How does a small helical protein hold on to a surface that is partly greasy and partly charged? The target here, a nucleoside phosphorylase domain-containing protein from Phycisphaerae, presents a helical stretch of nonpolar side chains bordered by arginines. A binder has to cover the first without leaving the second short of water or polar partners. Because all the structures here are modelled, every outcome is a computed prediction and none is a measurement.

The target sequence: MSPAPLIICPLHFERAHLRRRLPPSWTVCVGGRGASSITRWVERQPEPAGPVVLAGLAGALTVGVVDPGQAATVSHVRAPEGGSWRPTWPASPSTGCVATSVEAMLTTPADRVACHTATGADLVDEESVAFARSVTERGWSSWGIVRGVSDAADTRLPPGVSGWVGEDGRTRGLRVALTVMRHPGAVVAMGHLRTSSRGALDAVARLLVRCAGA

The starting design, a 72-residue minibinder: MSERFRALMKIIVIILADEYDVDEDEAAEEFMRIFKKNFNEGVANDDDDQVEALLKSFAEYEERLEEKEDED

Structure prediction before any mutation:
């Protein structure tokens, strides 16, 4: 009997969404947002008995590789400063994407093009590089990354979105409310982002189950 | 006034439902109950500030959800 994967999400709403759609025997944790939070999460515990999989949302850097509402496995992780890692889970050959991480959200198409040019990455998040580096440094044998796309390369993100979630992965609800009061037109973009994010997390759950069963 | 305020309430409910894995309709019902209580208390003290009642209700409901999450 193979141990169930341990699923780690940067954000609380990612965990909340995924745990209802994954087998009850799987553990789904919050690791926090960003490189420092994920690094500390990896450092605080022994190697899990089964695979450890970073799961959550990412932005697209390229058009048409992974559309909003869809998910992909990550076959390579590349850092802007030149590091590179290959996930070891799932064990089967993967046609997955290249992921990179940045410290601050890329809110303009020009920034996303520059990031793609520097890294060759298809997807961008805030945790994949730190996760890959940390688990590799600790010598963990079975680790992977699955990301769902919440926003397309050409998507305009709502104003102030980078401040909506804290390092503990918790949504700062009052800050989001203040954004609505200052920018009422942002409600439409927020609704679209929520819809695509929830669809993407549905896709992440399905992909996780498929990969674990293979 | 009413359109903006309703939009704000809807967003608060959605955020809390998504964050704490609560059914959206249940969250809406409970939040509205807390809001009506807090607004009525304000009116009884000659304070009919809807925004103040909303912010108080958000903090109160979030605290309840955190406490329940910790119990699990």
């Amino acid at each position: 009997m193979s141990p169930a994967p341990l699923i780690i999400c940067p954000l609380h709403f990612e965990r909340a969404h995924l745990r209802r759609r994954l087998p009850p025997s799987w553990t789904v944790c919050v690791g926090g947002r960003g490189a420092s939070s994920i690094t500390r999460w990896v450092e605080r515990q022994p190697e899990p008995a089964g695979p450890v999989v970073l799961a959550g949302l990412a932005g697209a850097l390229t058009v048409g590789v992974v559309d909003p509402g869809q998910a992909a496995t990550v076959s390579h992780v590349r850092a802007p400063e030149g590091g590179s890692w290959r996930p070891t889970w799932p064990a089967s050959p993967s046609t997955g994407c290249v992921a990179t991480s940045v410290e601050a959200m890329l809110t303009t198409p020009a920034d996303r093009v520059a990031c793609h040019t520097a890294t060759g990455a298809d997807l961008v998040d805030e945790e994949s590089v730190a996760f890959a580096r940390s688990v590799t440094e600790r010598g963990w044998s079975s680790w992977g990354i699955v990301r769902g796309v919440s926003d397309a390369a050409d998507t305009r993100l709502p104003p102030g979105v980078s401040g909506w979630v804290g390092e503990d992965g918790r949504t700062r609800g009052l800050r989001v409310a203040l954004t609505v009061m200052r920018h009422p037109g942002a409600v439409v973009a927020m609704g679209h982002l929520r819809t695509s994010s929830r669809g993407a997390l549905d896709a992440v759950a399905r992909l996780l189950v498929r990969c674990a069963g293979a | 006034m009413s359109e903006r305020f309703r939009a704000l309430m809807k967003i608060i409910v959605i955020i809390l439902a998504d964050e704490y894995d609560v059914d959206e309709d249940e969250a809406a019902e409970e939040f509205m109950r807390i809001f009506k209580k807090n607004f009525n208390e304000g009116v009884a003290n000659d304070d009919d500030d809807q925004v103040e009642a909303l912010l108080k209700s958000f903090a109160e409901y979030e605290e309840r959800l955190e406490e329940k999450e910790d119990e699990d």

In the starting model, the binder's first helix lays Leu8, Ile11 and Ile15 against the target's nonpolar stretch, and Phe58 joins them from the third helix. The binder's Asp18, Glu19, Asp21, Glu24 and Glu69 pair with target arginines. Every change is made to the binder, and each trial is compared with the parent, the best design so far.

Trial 1. What do M9F and E19N in the first helix do, together with D21G in the following loop?

Result: The variant comes out behind in the prediction. The binder's Glu19 forms a salt bridge with target Arg170 and hydrogen bonds with Thr171. Neutral Asn19 still bonds to the Thr171 backbone but cannot keep the bridge. Gly21 gives up the aspartate's bridges to target Arg19 and Arg20, while position 9 makes no steady contact either way. Lost charge pairing is a plausible cause, though no single change is isolated.

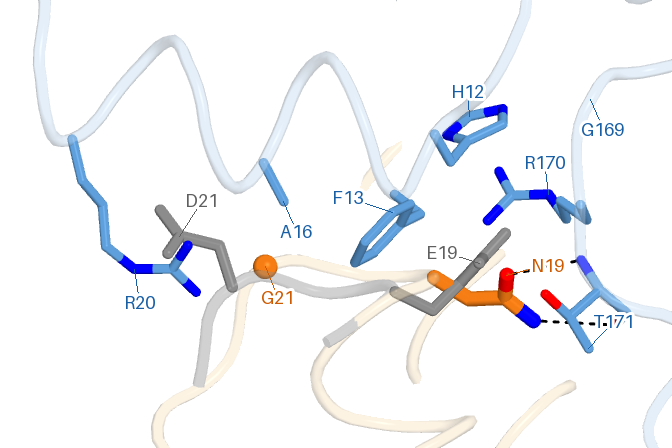
E19N and D21G near target Arg170, Thr171 and Arg20, with old side chains gray, new ones orange and target residues blue. Throughout, dashed lines are the polar contacts of just the one model drawn; a bond that most other predictions lack is treated as absent in the text.

Trial 2. How does the design respond to Y20F and D21R?

Result: It is far inferior by the score, and the model cannot place it reliably. Phenylalanine lacks the hydroxyl of the binder's Tyr20, which hydrogen bonds to target Arg170. Arg21 puts a positive charge where aspartate paired with target Arg19 and Arg20, so repulsion is a reasonable suspect.

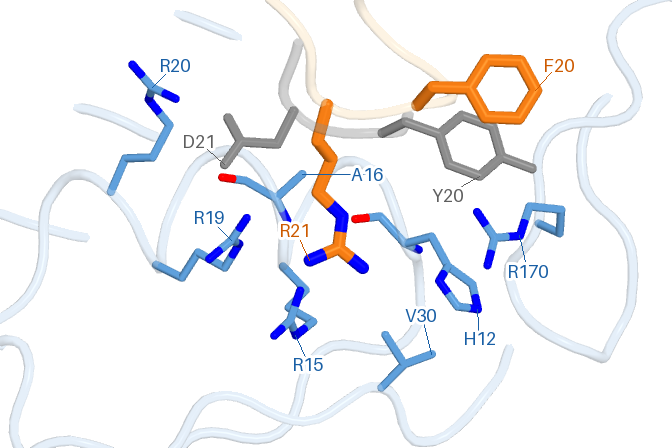
D21R and Y20F laid onto the parent's pose, near target Arg19, Arg20 and Arg170.

Trial 3. What happens when L8F is combined with E24D and E69D?

Result: The combination is expected to reduce affinity. Both shortened acids keep their salt bridges, Asp24 to target Arg194 and Asp69 to Arg170. The binder's Leu8 rests on target Ala177 and Met181, whereas Phe8 moves to Val180, Pro184 and Val187. Further along, the binder's Ile15 loses target Thr171 and Val176, suggesting that the larger ring unseats the helix.

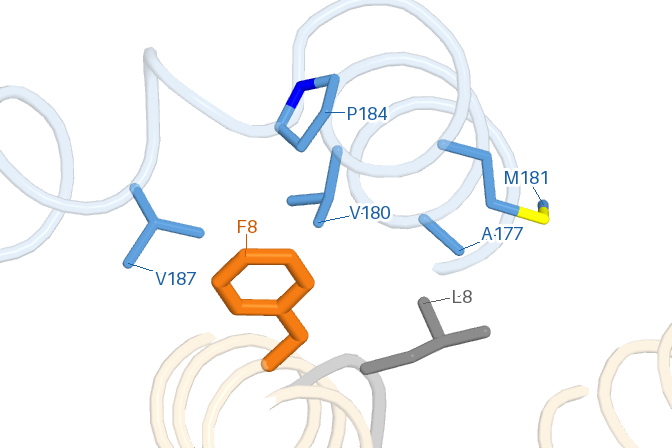
L8F among target Ala177, Val180, Met181, Pro184 and Val187.

Trial 4. Where do D21A, E24R and E69H leave the design?

Result: Far behind in the prediction, with no dependable binding mode. In the parent, these acids pair with target Arg19 and Arg20, Arg194, and Arg170, respectively. All that negative charge disappears at once, and the binder's new Arg24 would probably repel its former partner.

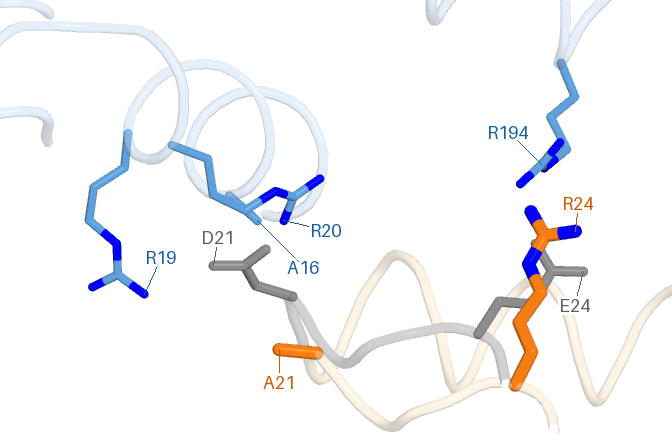
D21A and E24R beside target Arg19, Arg20 and Arg194.

Trial 5. What is the effect of I15W and E19S, a helical turn apart?

Result: They are expected to reduce affinity greatly, and the complex becomes uncertain. The binder's Ile15 fits against target Thr171, Gly173 and Val176, where tryptophan may be too bulky. Serine is short and uncharged, a poor substitute for Glu19 beside target Arg170. Either could be responsible.

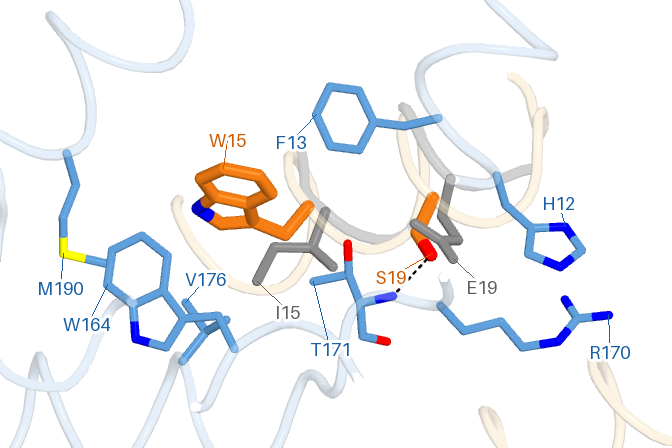
E19S and I15W near target Arg170, Thr171 and Val176.

Trial 6. How does D21I fare alongside L55I and E62D in the third helix?

Result: This variant is far inferior by the score and finds no convincing position on the target. The binder's Leu55 and Glu62 only graze target Leu174 and Thr171, so the more obvious loss is at position 21. There a branched, greasy residue replaces an acid beside target arginines, and it may also strain the loop.

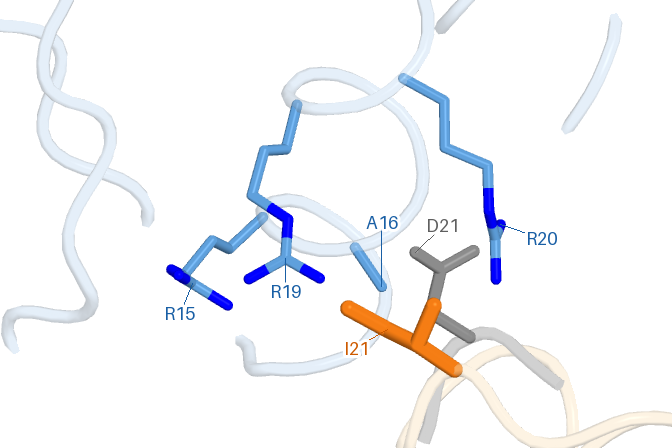
D21I near target Ala16, Arg19 and Arg20.

Trial 7. What follows from changing two neighbours, I14K and I15Y?

Result: The design falls far behind in the prediction, and its placement is unresolved. The binder's Ile14 leans on target Arg194, so lysine would bring like charges together. Tyr15, like the earlier tryptophan, asks for more room than the surface around target Gly173 seems to offer.

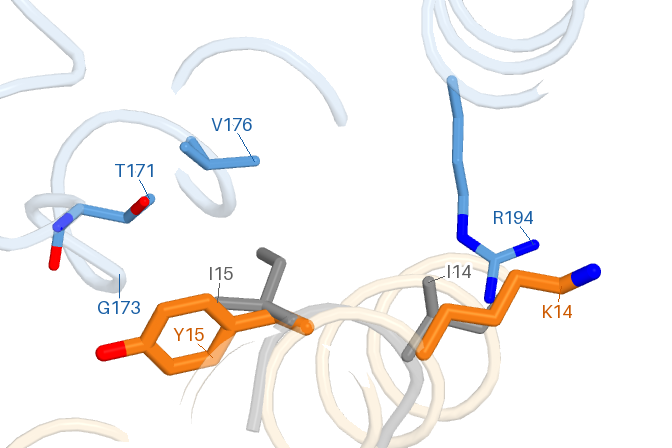
I15Y and I14K with target Thr171, Gly173, Val176 and Arg194.

Trial 8. What do L55F and A59S in the third helix do?

Result: They are expected to enhance affinity, and the variant becomes the parent. Where the binder's Leu55 only brushes target Leu174, Phe55 settles against both Leu174 and Leu178. Position 59 has no steady contact before or after. The likeliest explanation is that the ring covers nonpolar surface that leucine cannot reach.

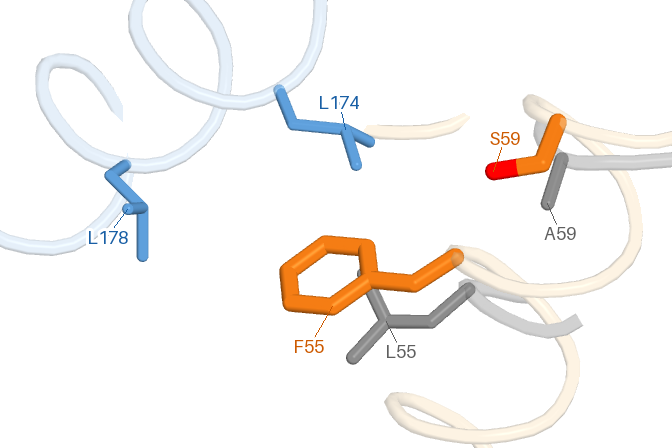
L55F and A59S, shown with target Leu174 and Leu178.

Trial 9. How does the new parent respond to E19R and E66L?

Result: The variant is far inferior by the score, with no trustworthy model of the complex. The binder's Glu66 has only a glancing contact with target Arg170, but Glu19 forms a salt bridge with it. Reversing that charge probably turns attraction into repulsion.

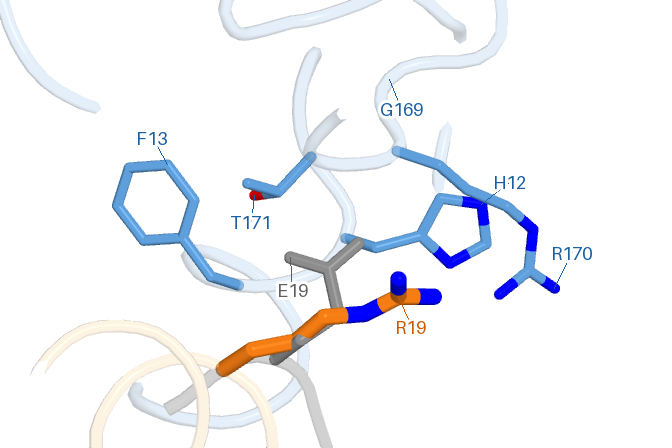
E19R near target His12, Arg170 and Thr171.

Trial 10. And if E66L is paired with F55A?

Result: The design comes out behind in the prediction. Ala55 loses target Leu178 and hardly reaches Leu174, supporting the case for a large side chain here. Leu66 skims target Arg170 just as glutamate does. Since this variant still docks, E19R looks like the main problem in the previous trial.

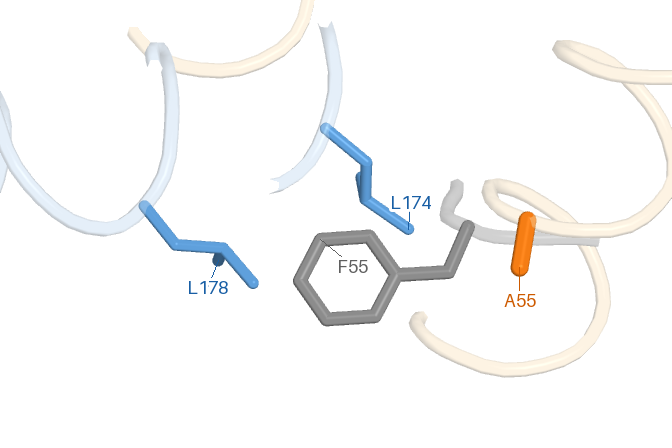
F55A opposite target Leu174 and Leu178.

Trial 11. What comes of two loop changes, D21G and A44P?

Result: The variant is superior by the score and becomes the parent. Gly21 trades the aspartate's salt bridge with target Arg20 for a backbone hydrogen bond to the same residue. Position 44 stays clear of the target. Glycine may allow a more comfortable turn, and proline may stiffen its loop, but the contacts do not settle which matters. The outcome does suggest that D21G was not the main liability in trial 1.

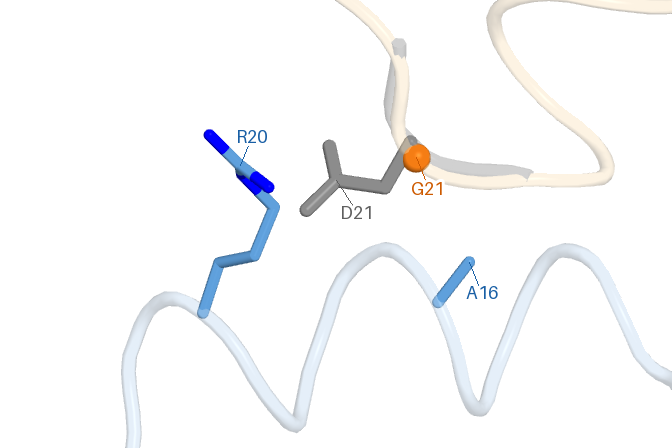
D21G beside target Ala16 and Arg20.

Trial 12. What happens with aromatic rings from I15Y and E19F?

Result: A large drop in affinity is expected, and the model offers no reliable arrangement. Tyr15 again may crowd the spot isoleucine fills by target Gly173. The side chain of Phe19 can supply neither glutamate's charge for target Arg170 nor its hydrogen bonds to Thr171.

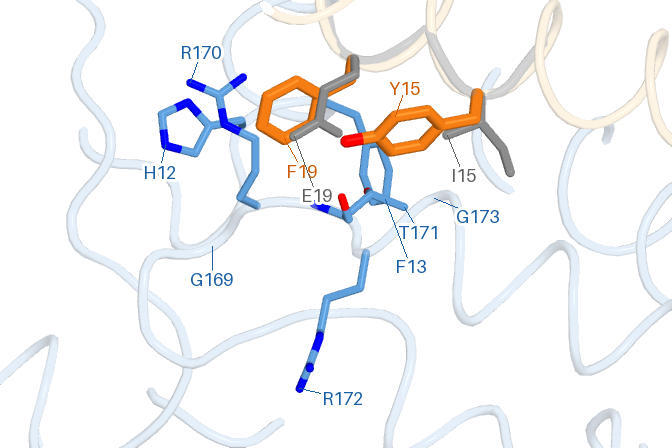
E19F and I15Y laid onto the parent's pose, near target Arg170, Thr171 and Gly173.

Trial 13. How do I14N, E24D and F58Y, one in each helix, work together?

Result: They come out ahead in the prediction, and all are carried forward. Tyr58 keeps phenylalanine's packing against target Gly173 and Leu174 and adds a hydrogen bond to the Gly173 backbone. Asn14 still lies against target Arg194, and Asp24 preserves the salt bridge to it. Elsewhere, the binder's Ala7, Ile11 and Val51 pick up target Val187, Met190 and Met181, respectively. The new hydroxyl is an attractive explanation, but it is not tested alone.

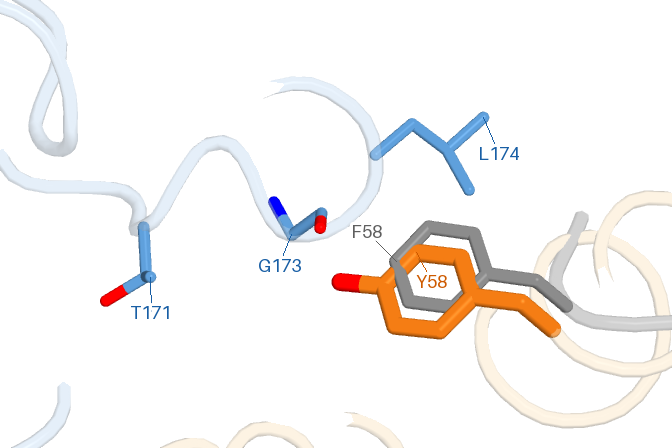
F58Y near target Thr171, Gly173 and Leu174.

Trial 14. What do K10N and Y20F do to this parent?

Result: The variant is about level in the prediction, so the parent stays. Phe20 loses the hydrogen bond to target Arg170 but still packs against it, and position 10 has no steady contact in either form. The binder's Tyr20 hydroxyl therefore seems dispensable, which points to D21R as the larger problem in trial 2.

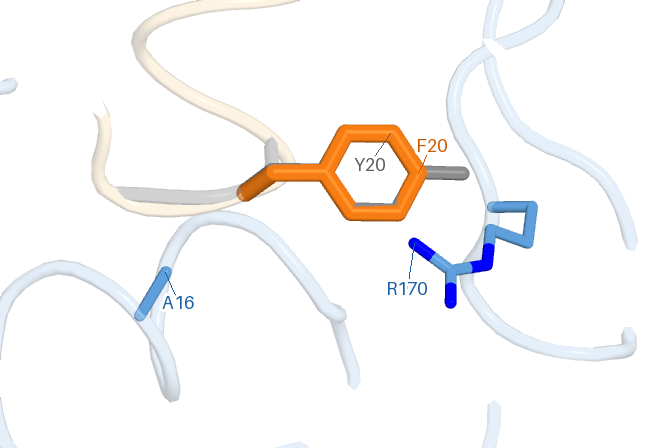
Y20F with target Ala16 and Arg170.

Trial 15. How does E19N fare with E41A in the second helix?

Result: The pair is far inferior by the score, leaving the binder's position uncertain. Its Glu41 has no steady contact with the target, while Glu19 engages target His12, Arg170 and Thr171. Removing the charge at 19 is the more direct explanation, although an effect of Ala41 cannot be excluded.

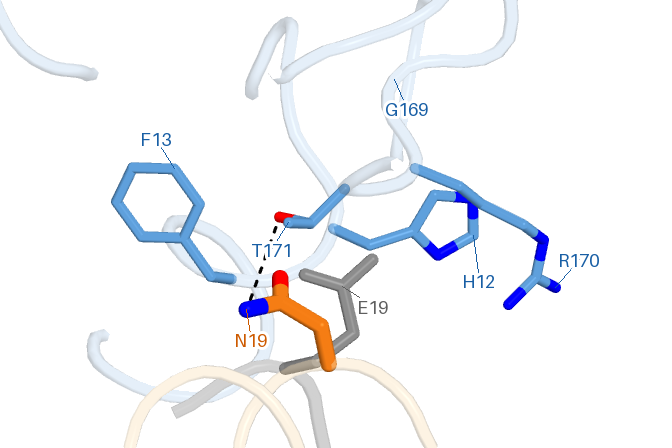
E19N beside target His12, Arg170 and Thr171.

Trial 16. What if E19N comes with F31L and F35Y?

Result: The design lands far behind in the prediction. Asn19 keeps a hydrogen bond to the backbone of target Thr171 but loses the Arg170 salt bridge. Positions 31 and 35 make no steady target contact, yet the binder's Phe55 slips off target Leu178 and its Ile11 off Val187. The second-helix changes may be disturbing the binder's own packing.

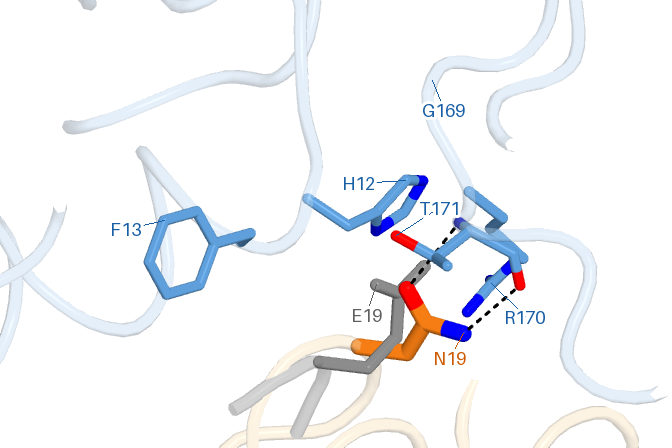
E19N near target Gly169, Arg170 and Thr171.

Trial 17. And E19N with V22L and E69H?

Result: This set is expected to reduce affinity. Target Arg170 loses its salt bridges to the binder's Glu19 and Glu69, and the light touches of His69 on target His12 and Leu22 on target Arg20 apparently do not compensate. The contacts do not explain why this setback is smaller than the previous two.

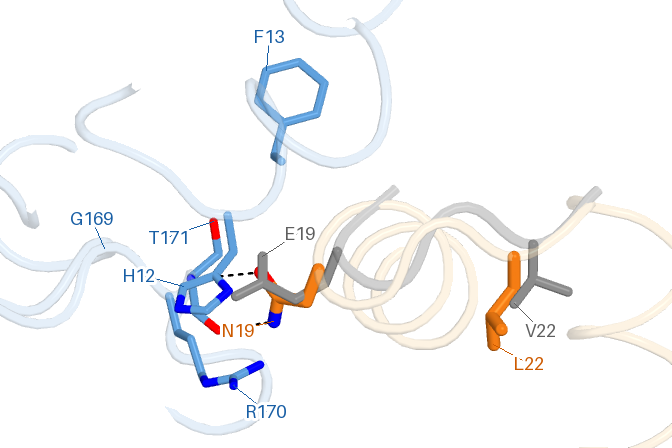
E19N and V22L, shown with target His12, Arg170 and Thr171.

Trial 18. What is the effect of L8F and I11L in the first helix, with D23Q in the loop?

Result: The variant is far inferior by the score and cannot be positioned with confidence. The binder's Leu8 and Ile11 together cover target Ala177, Val180, Met181, Val187 and Met190, whereas Asp23 scarcely meets target Arg20. Reshaping both nonpolar side chains probably spoils a close fit, in keeping with the shift of Phe8 in trial 3.

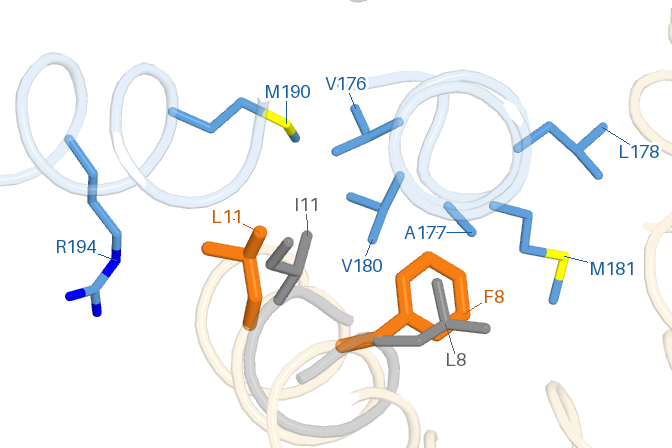
L8F and I11L against target Ala177, Val180, Met181 and Met190.

The best design overall is the one from trial 13, carrying I14N, D21G, E24D, A44P, L55F, F58Y and A59S. It comes out far ahead of the start in the prediction, and its interface is modelled with confidence.

The final sequence: MSERFRALMKIIVNILADEYGVDDDEAAEEFMRIFKKNFNEGVPNDDDDQVEALFKSYSEYEERLEEKEDED

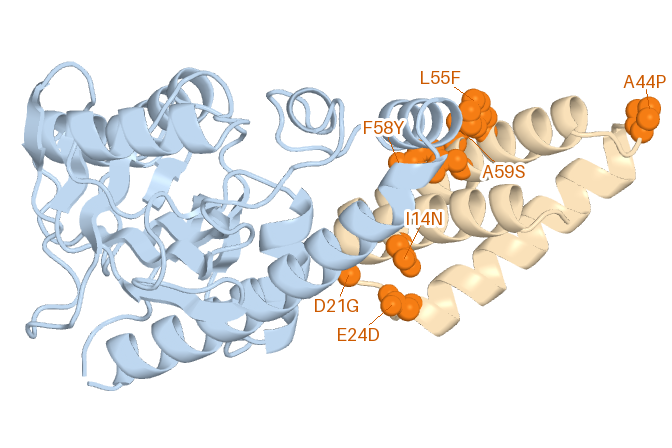
The final complex, with the target pale blue, the binder pale orange and side chains that differ from the start as orange spheres.

So what does this target want? On its nonpolar stretch, the predictions favor aliphatic side chains from the binder's first helix: Leu8, Ile11 and Ile15. From the third helix they favor rings, with Phe55 covering target Leu174, Ala177 and Leu178, and Tyr58 bonding to the backbone of target Gly173.

At the charged border, they favor glutamate at binder position 19, which pairs with target Arg170 and hydrogen bonds to Thr171. Every variant replacing it falls behind, though always in company with other changes. The binder's Asp18, never varied, pairs with target Arg194 and Arg198, while Asp24 and Glu69 meet Arg194 and Arg170. Not every polar group seems necessary: glycine serves at binder position 21, and either tyrosine or phenylalanine at 20.

The predictions argue against aromatic bulk at binder positions 8 and 15, shrinking position 55 to alanine, removing the charge at 19, and placing positive side chains at 14, 19, 21 or 24, where they would face the target's arginines.